The target was the sterol-binding protein from Actinomycetes: MADVEDVRAALDQVVATLDDVDDATRARIPDIAVAALVRDHSLAVAADLRGGRLTDVRDVDLVAFRAARLRLTMDSDVLLDLVEGRLSFGRAWARGRVKVDAHLRDLFLLRSFL

The starting antibody Fv, numbered sequentially along each chain, was: VH: QVQLVQSGAEVKKPGSSVKVSCKASGGTLSKSTISWVRQAPGQGLEWMGWIFPLNGITNYAQKFQGRVIITADESSNTAYMELNSLKSEDTAVYYCAKNYFENDRLKSNSSLNILDIWGQGTMVTVSS VL: DIVLTQTPLSLPVSLGDQASISCRSSQSLLDDDGNNLLHWYLQKPGQSPKLLIYKASNRASGVPDRFSGSGSGTDFTLKISRVEAEDLGVYFCSQTRETTPPTFGAGTKLELK

Computed backbone of the complex, before any changes:
């Protein structure tokens, strides 16, 4: 179980990674509400994926988490492994280490990150 | 509605390999996961593995790890299952099947094997 | 591996009868969201399986309402209120609570007396 400070740093890195994508990739990213639940910390964070960037990043309760169009759930160690490149997203999802709740069309548009 | 059409029956010798194809029509494989399930004569169903053709990620049952290779070719809209080192116990009908995605949403990997569209099956007979 | 035990293995019926098929799991199939990850398939003679019921009680598209599923945790039932000729075949339960591997029951053959 990673500590809260490491979890926050990892979430910041996700934001930064999206800031670095090229213009062609950015143009295909959908404008949608997104949220993540770090289950072992009971921490839910929501954002707006807008113009290919994560904006308005904020802590939310479970009601707001469930309202997001794209939802991810994982333990803190999985989040760190994903961010640090030790685990690919597609493999984590396939092995049940990340729970994904998303529309198939959004996943298709986000396929370069899978 | 998506349909899955599989390649024809095969007769193989022990120690050889088989590659079964599964062609989709009426939809694309890239928006589906494709699972492979087999059924020995007079017996039940056995899950072998799946592929998510969008990114090529596979997951295999431990029993088949090292003998099975599942692939997809988006240009031909076809998935493949190759089973190597065939034994008489591998005699079965092999099915491909497409996952059901409730409300066009992916929710968890535990829904990946809710299989709503099945191919017609491919009989593979392994005999000496 | 999660073992699914179906009873009965053979169920002789007359057309118009009610039919009831049991599936028992060696482990709970309830997930963290409250879903029971137990599904039912029908395999008619000479055909591939077809999905009937998913998540214990939800009918797949096009499945008549004479089919119903119930149960939770480890004990599940498929009921057919009035058996028709097209309902004959082998019924399989399947679990996806454990996905390495998912497993199937041995089947229940619904057949005419």
């Amino acid at each position: 179980m990673a500590d809260v400070e490491d979890v926050r740093a990892a979430l910041d890195q996700v934001v930064a990674t999206l800031d670095d994508v090229d213009d062609a990739t950015r143009a295909r990213i959908p404008d949608i509400a997104v949220a993540a639940l770090v289950r072992d910390h009971s921490l839910a964070v929501a954002a707006d994926l807008r113009g290919g960037r994560l904006t308005d990043v904020r802590d939310v309760d479970l009601v707001a988490f469930r309202a997001a169009r794209l939802r991810l759930t994982m333990d803190s160690d999985v989040l760190l492994d994903l961010v640090e490149g030790r685990l690919s997203f597609g493999r984590a999802w396939a092995r049940g280490r990340v729970k994904v709740d998303a529309h198939l069309r959004d996943l298709f548009l986000l396929r370069s990150f899978l | 509605q998506v349909q899955l059409v599989q390649s024809g029956a095969e007769v193989k010798k022990p120690g050889s390999s088989v590659k079964v194809s599964c062609k989709a029509s009426g939809g694309t494989l890239s928006k589906s996961t494709i699972s492979w399930v087999r059924q020995a004569p007079g017996q039940g169903l056995e899950w072998m593995g799946w592929i998510f053709p969008l990114n090529g990620i596979t997951n295999y049952a431990q029993k088949f790890q090292g003998r099975v290779i599942i692939t997809a070719d988006e240009s031909s809209n076809t998935a493949y299952m190759e089973l190597n080192s065939l034994k008489s116990e591998d005699t079965a009908v092999y099915y491909c099947a497409k996952n059901y995605f409730e409300n066009d949403r992916l929710k968890s990997n535990s829904s990946l094997n809710i299989l709503d569209i099945w191919g017609q099956g491919t009989m593979v007979t392994v005999s000496s | 591996d999660i073992v699914l035990t179906q009873t009965p293995l053979s169920l002789p019926v007359s057309l118009g009868d009610q039919a009831s098929i049991s599936c028992r799991s060696s482990q709970s199939l309830l997930d963290d969201d409250g879903n029971n990850l137990l599904h039912w398939y029908l395999q008619k003679p000479g055909q591939s399986p077809k999905l009937l019921i998913y998540k214990a009680s939800n009918r797949a598209s096009g499945v008549p309402d004479r089919f119903s599923g119930s149960g939770s945790g480890t004990d599940f039932t498929l009921k057919i209120s009035r058996v028709e000729a097209e309902d004959l075949g082998v019924y399989f339960c399947s679990q996806t609570r454990e996905t390495t591997p998912p497993t199937f029951g041995a089947g229940t053959k619904l057949e005419l007396k």

All structures and binding outcomes described here were predicted by computation, not measured.

The first trial changed heavy phenylalanine 101 to isoleucine and heavy leucine 112 to arginine. The original residues lay against target Leu104 and Trp93, respectively. Predicted binding was sharply reduced, and no reliable complex emerged. A charge in a nonpolar contact may have been costly, but the two effects could not be separated.

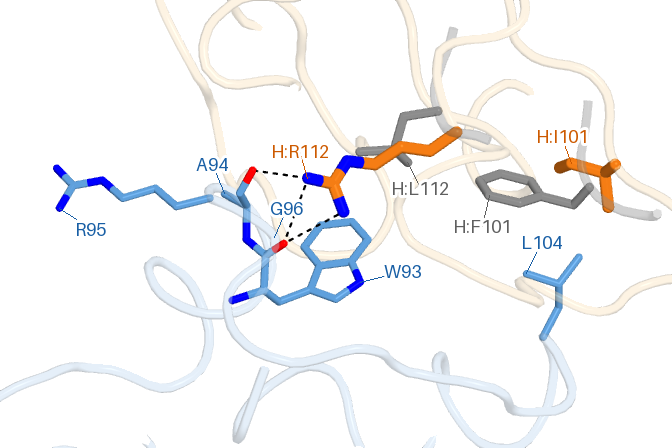
Heavy phenylalanine 101 to isoleucine and leucine 112 to arginine, with old side chains gray, new ones orange and target residues, including Trp93 and Leu104, blue. These views use one predicted model apiece and draw its polar contacts as dashes; a bond that most other predictions lack is treated as absent in the text.

The second trial changed heavy phenylalanine 101 to glycine, removing the ring beside target Leu104. The modelled interaction got weaker. Glycine made no lasting contact, and the lost hydrophobic packing probably outweighed a new hydrogen bond between heavy Arg105 and target His103.

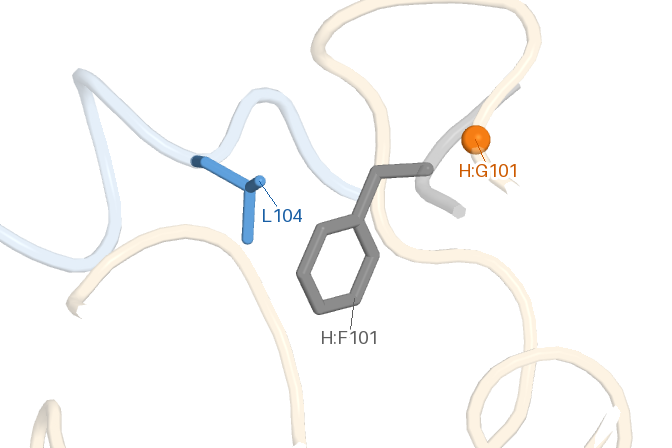
Heavy phenylalanine 101 to glycine, beside target Leu104.

The third trial combined heavy tyrosine 100 to arginine with light threonine 99 to asparagine. Neither original residue touched the target consistently. Predicted binding was improved, and this variant became the parent sequence. Heavy Arg100 still made no steady contact, light Asn99 grazed target Arg95 and Gly96, and heavy Arg105 gained a hydrogen bond to target His103. That bond had also appeared in the second trial, so the contacts did not clearly explain the gain, and neither substitution could be credited alone.

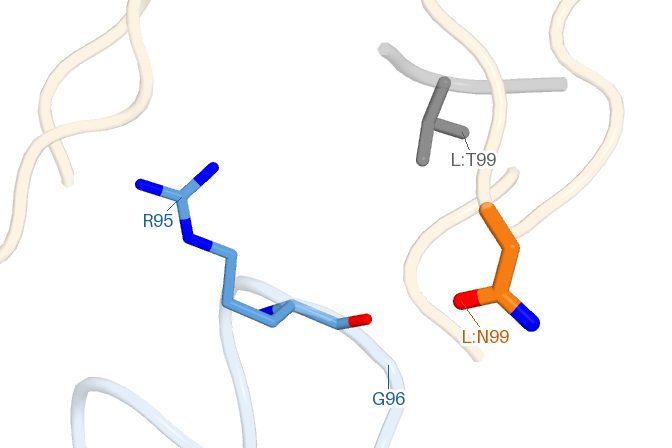
Light threonine 99 to asparagine near target Arg95 and Gly96, with the earlier binder superimposed on the new pose.

Next came heavy leucine 54 to lysine and heavy asparagine 59 to aspartate, both in CDR-H2. The leucine had rested on target Leu107, Phe108 and Arg111, while the asparagine just reached target Ala94. The variant was far inferior by the score and could not be placed with confidence. Lysine plausibly suited neither the nonpolar patch nor the nearby arginine, although the aspartate may have contributed.

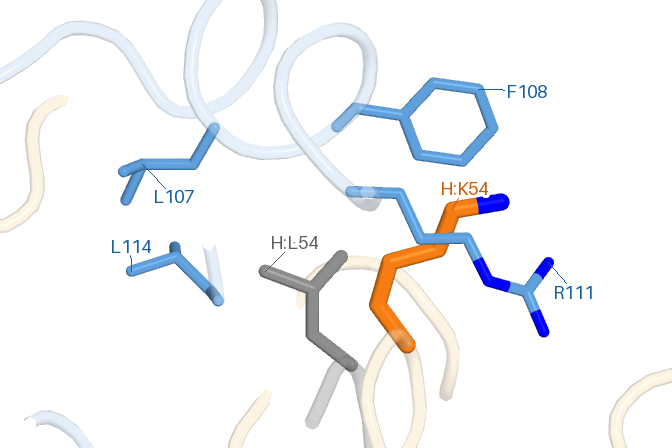
Heavy leucine 54 to lysine, with target Leu107, Phe108, Arg111 and Leu114.

The fifth trial changed heavy phenylalanine 101 to arginine at the contact with target Leu104. The modelled interaction got much weaker, with no dependable binding geometry. Together with the glycine result, this suggested that the site needed nonpolar bulk, which a long charged side chain could not replace.

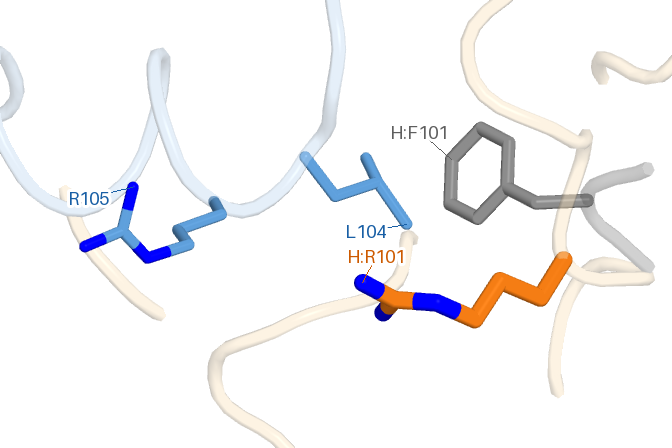
Heavy phenylalanine 101 to arginine, overlaid on the earlier pose, with target Leu104 and target Arg105.

The sixth trial changed light aspartate 33 to glutamine in CDR-L1, where the aspartate had formed a salt bridge with target Lys99. Predicted binding was greatly reduced, and the complex was poorly defined. Neutral glutamine could not form that ion pair, which was the likely cause.

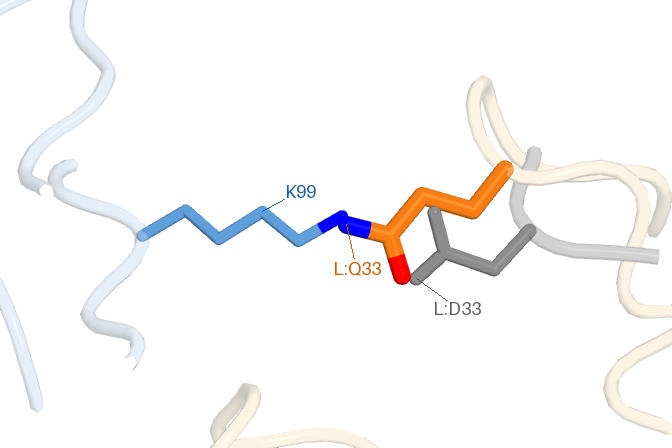
Light aspartate 33 to glutamine, beside target Lys99.

The seventh trial changed heavy leucine 106 to isoleucine. This CDR-H3 residue had nestled against target Trp93, Val100 and Leu107 and shared a backbone hydrogen bond with target Ala102. The variant was superior by the score and became the parent sequence. Isoleucine exchanged the target Val100 contact for Leu104 and kept the rest. Heavy Phe52, Ile57 and Asn59 also gained packing against target Leu104, Trp93 and Ala94, respectively. Branching closer to the backbone may have fitted this hydrophobic surface better and let CDR-H2 settle against it.

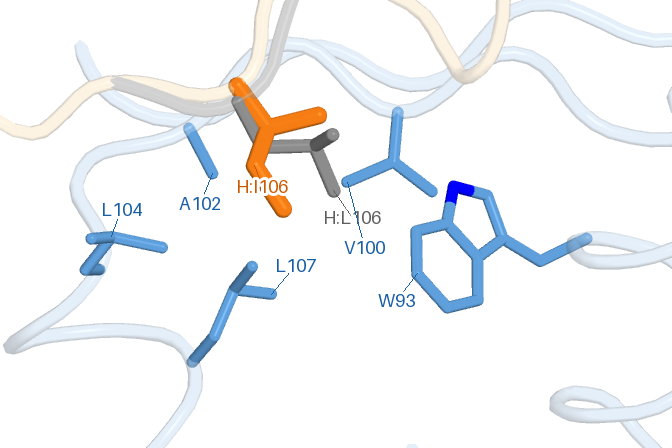
Heavy leucine 106 to isoleucine, among target Trp93, Val100, Ala102, Leu104 and Leu107.

The eighth trial changed heavy lysine 107 to tyrosine, at a position lying against target Asp101. The modelled interaction got far weaker. Tyrosine preserved that packing, but heavy Arg105 lost its own packing on target Asp101 and its hydrogen bonds to the backbone of target Arg69 and Asp101. The ring may have displaced this arginine, and removing a positive charge near an aspartate may have added to the cost.

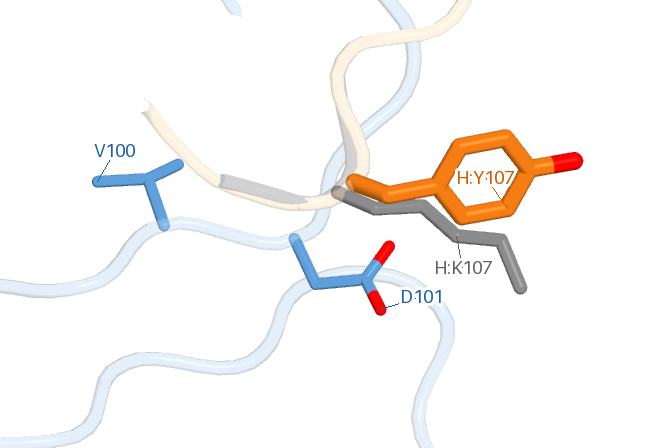
Heavy lysine 107 to tyrosine, with target Val100 and Asp101.

In the ninth trial, the substitution was heavy aspartate 104 to glycine. The aspartate had been joined to target Leu104 by a hydrogen bond between backbones. Predicted binding was markedly reduced. The bond survived, while heavy Trp50 lost its packing against target Trp93. Glycine may have loosened CDR-H3, though the local contacts did not account for so large a loss.

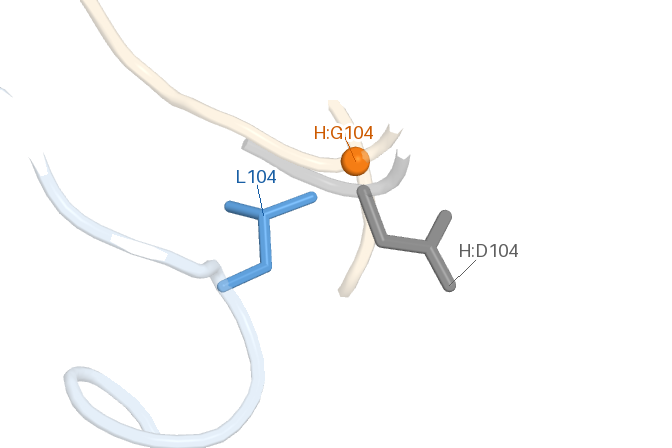
Heavy aspartate 104 to glycine, beside target Leu104.

The tenth trial paired heavy arginine 105 to tyrosine with light aspartate 33 to glutamine. The arginine, though close to the like-charged target Arg71, had formed a salt bridge with target Asp101 and packed along Asp101 to His103. It had also hydrogen-bonded to target His103 and the backbone of Arg69 and Asp101. The light aspartate had paired with target Lys99. By the score, the combination was greatly inferior. Tyrosine kept the packing and hydrogen-bonded to target Arg71, while glutamine only brushed target Lys99. Losing both salt bridges was a plausible reason.

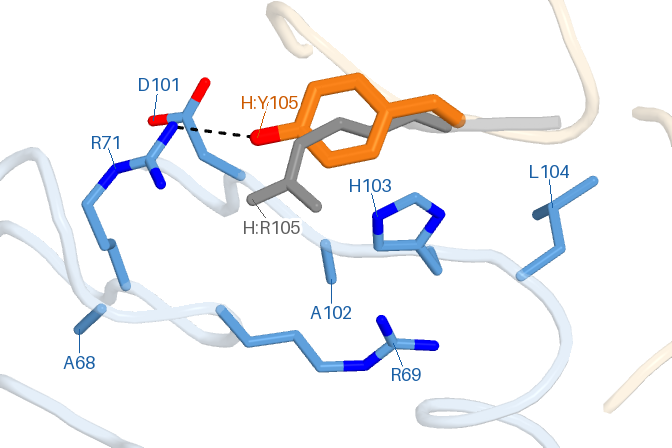
Heavy arginine 105 to tyrosine, with target residues including Arg69, Arg71, Asp101 and His103.

The eleventh trial changed heavy threonine 58 to alanine, where contact with target Ala94 had been marginal. Predicted binding was strongly reduced. Alanine made no persistent contact, heavy Trp50 and Ile57 lost their packing on target Trp93, and heavy Phe52 lost target Leu104. The threonine therefore appeared to support the shape of CDR-H2.

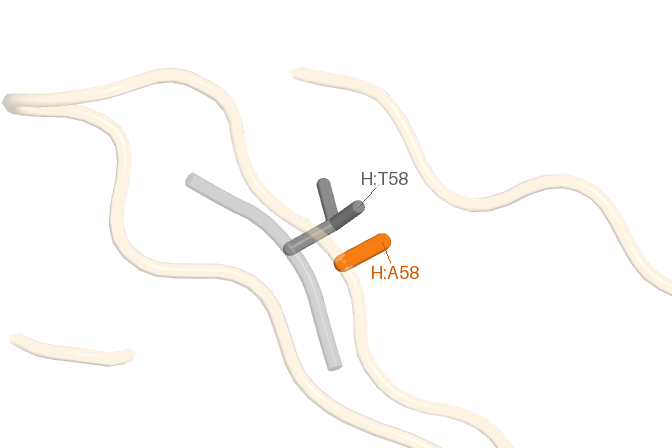
Heavy threonine 58 to alanine, with no target residue near enough to be drawn.

The twelfth trial changed only heavy arginine 105 to tyrosine, within the polar network around target Asp101. The modelled interaction got much weaker. Tyrosine again kept the packing and bonded to target Arg71, but the arginine's salt bridge and hydrogen bonds were gone. These apparently mattered more than any repulsion from target Arg71.

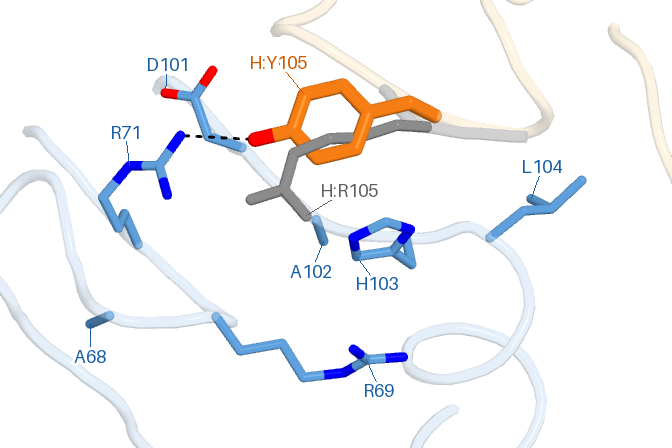
Heavy arginine 105 to tyrosine, near target Arg69, Arg71 and Asp101 to Leu104.

The thirteenth trial joined heavy threonine 58 to alanine, near target Ala94, with light aspartate 33 to glutamine, opposite target Lys99. The result was far inferior by the score and gave no trustworthy complex. This agreed with the effect of each substitution alone.

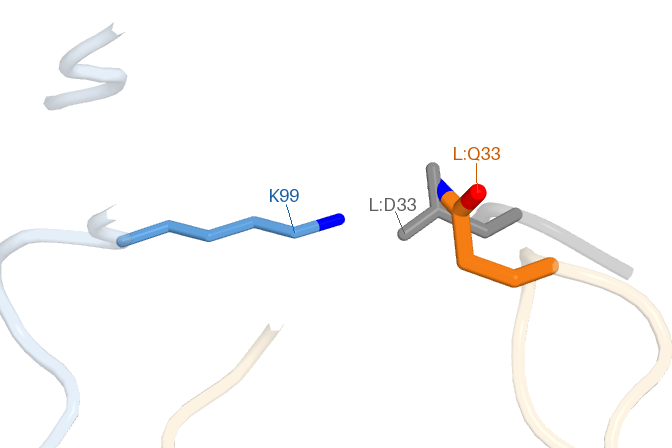
Light aspartate 33 to glutamine, with target Lys99.

The fourteenth trial changed heavy lysine 31 to phenylalanine and heavy arginine 105 to tyrosine. The lysine had skimmed target Leu104, and the arginine had engaged target Asp101 and its neighbors. Predicted binding was severely reduced, leaving the antibody's position uncertain. Loss of the arginine could have sufficed, so the effect of the phenylalanine remained unknown.

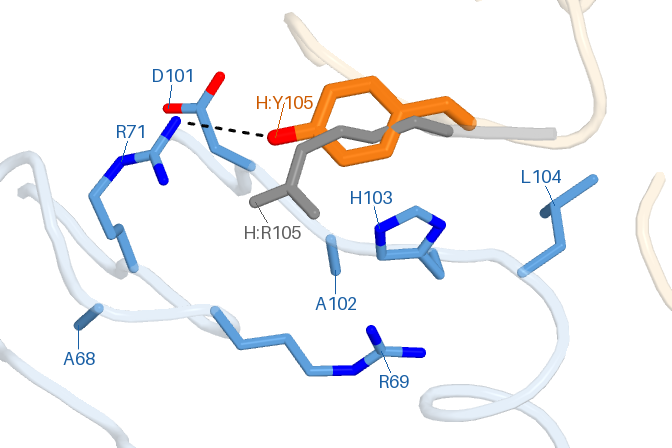
Heavy arginine 105 to tyrosine, alongside target Arg71, Asp101, Ala102 and His103.

The fifteenth trial changed heavy phenylalanine 52 to glutamate and heavy lysine 107 to phenylalanine. The former residue had contacted target Trp93 and Leu104, and the latter target Asp101. The modelled interaction got far weaker, and no clear binding mode was found. Placing a charge against nonpolar residues and removing one beside an aspartate were both possible causes.

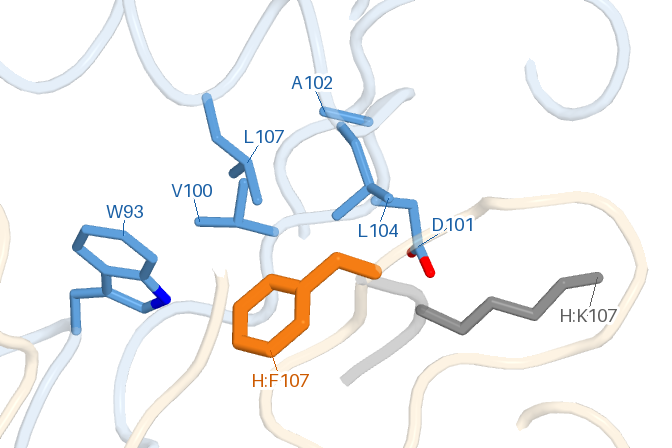
Heavy lysine 107 to phenylalanine, with target residues including Trp93, Val100 and Asp101.

The sixteenth trial combined heavy lysine 107 to tyrosine with light aspartate 33 to glutamine, at the contacts with target Asp101 and Lys99. This variant was far inferior by the score. Tyrosine only grazed target Val100 and Asp101, glutamine held no stable contact, and CDR-H2 lost packing on target Trp93 and Leu104. Light Asp32 took over the salt bridge to target Lys99, and heavy Ser108 gained a backbone hydrogen bond with target Val100, but these apparently did not compensate.

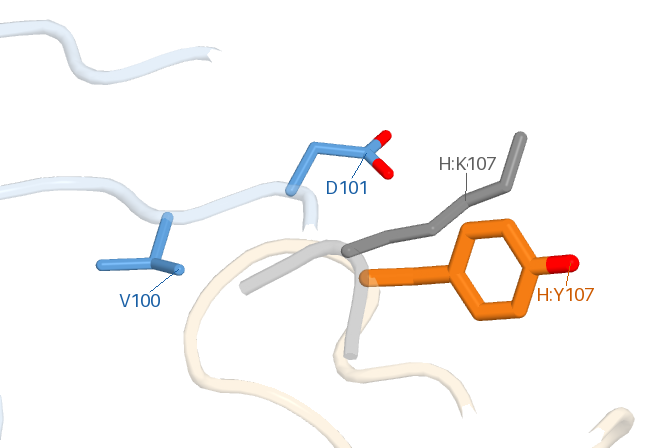
Heavy lysine 107 to tyrosine, beside target Val100 and Asp101.

The best design came from the seventh trial and carried heavy tyrosine 100 to arginine, heavy leucine 106 to isoleucine and light threonine 99 to asparagine. Its predicted binding was greatly improved over the start, and its interface was modelled with moderate confidence.

Its sequence was: VH: QVQLVQSGAEVKKPGSSVKVSCKASGGTLSKSTISWVRQAPGQGLEWMGWIFPLNGITNYAQKFQGRVIITADESSNTAYMELNSLKSEDTAVYYCAKNRFENDRIKSNSSLNILDIWGQGTMVTVSS VL: DIVLTQTPLSLPVSLGDQASISCRSSQSLLDDDGNNLLHWYLQKPGQSPKLLIYKASNRASGVPDRFSGSGSGTDFTLKISRVEAEDLGVYFCSQTRENTPPTFGAGTKLELK

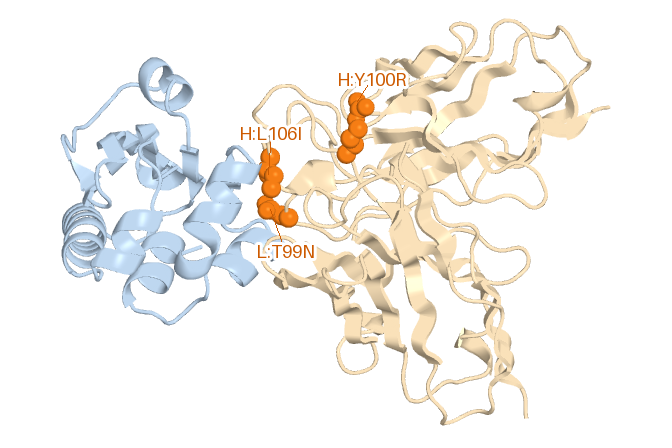
The whole final complex, with the target pale blue, the binder pale orange and side chains that differ from the start as orange spheres.

Overall, the predictions favored nonpolar coverage of target Trp93, Leu104, Leu107 and Phe108. This came from aromatic residues at heavy 50, 52 and 101 and aliphatic ones at heavy 54, 57, 106 and 112, with isoleucine preferred to leucine at heavy 106. They also favored complementary charges beside that patch: heavy Arg105 and Lys107 at target Asp101, and light Asp33 at target Lys99. Backbone hydrogen bonds tied CDR-H3 to target Ala102 and Leu104, and heavy Thr58 and Asp104 were best retained, possibly for loop shape. The changes to avoid were charges in the nonpolar contacts, aromatic or neutral replacements for the charged partners, and glycine at heavy 101 or 104.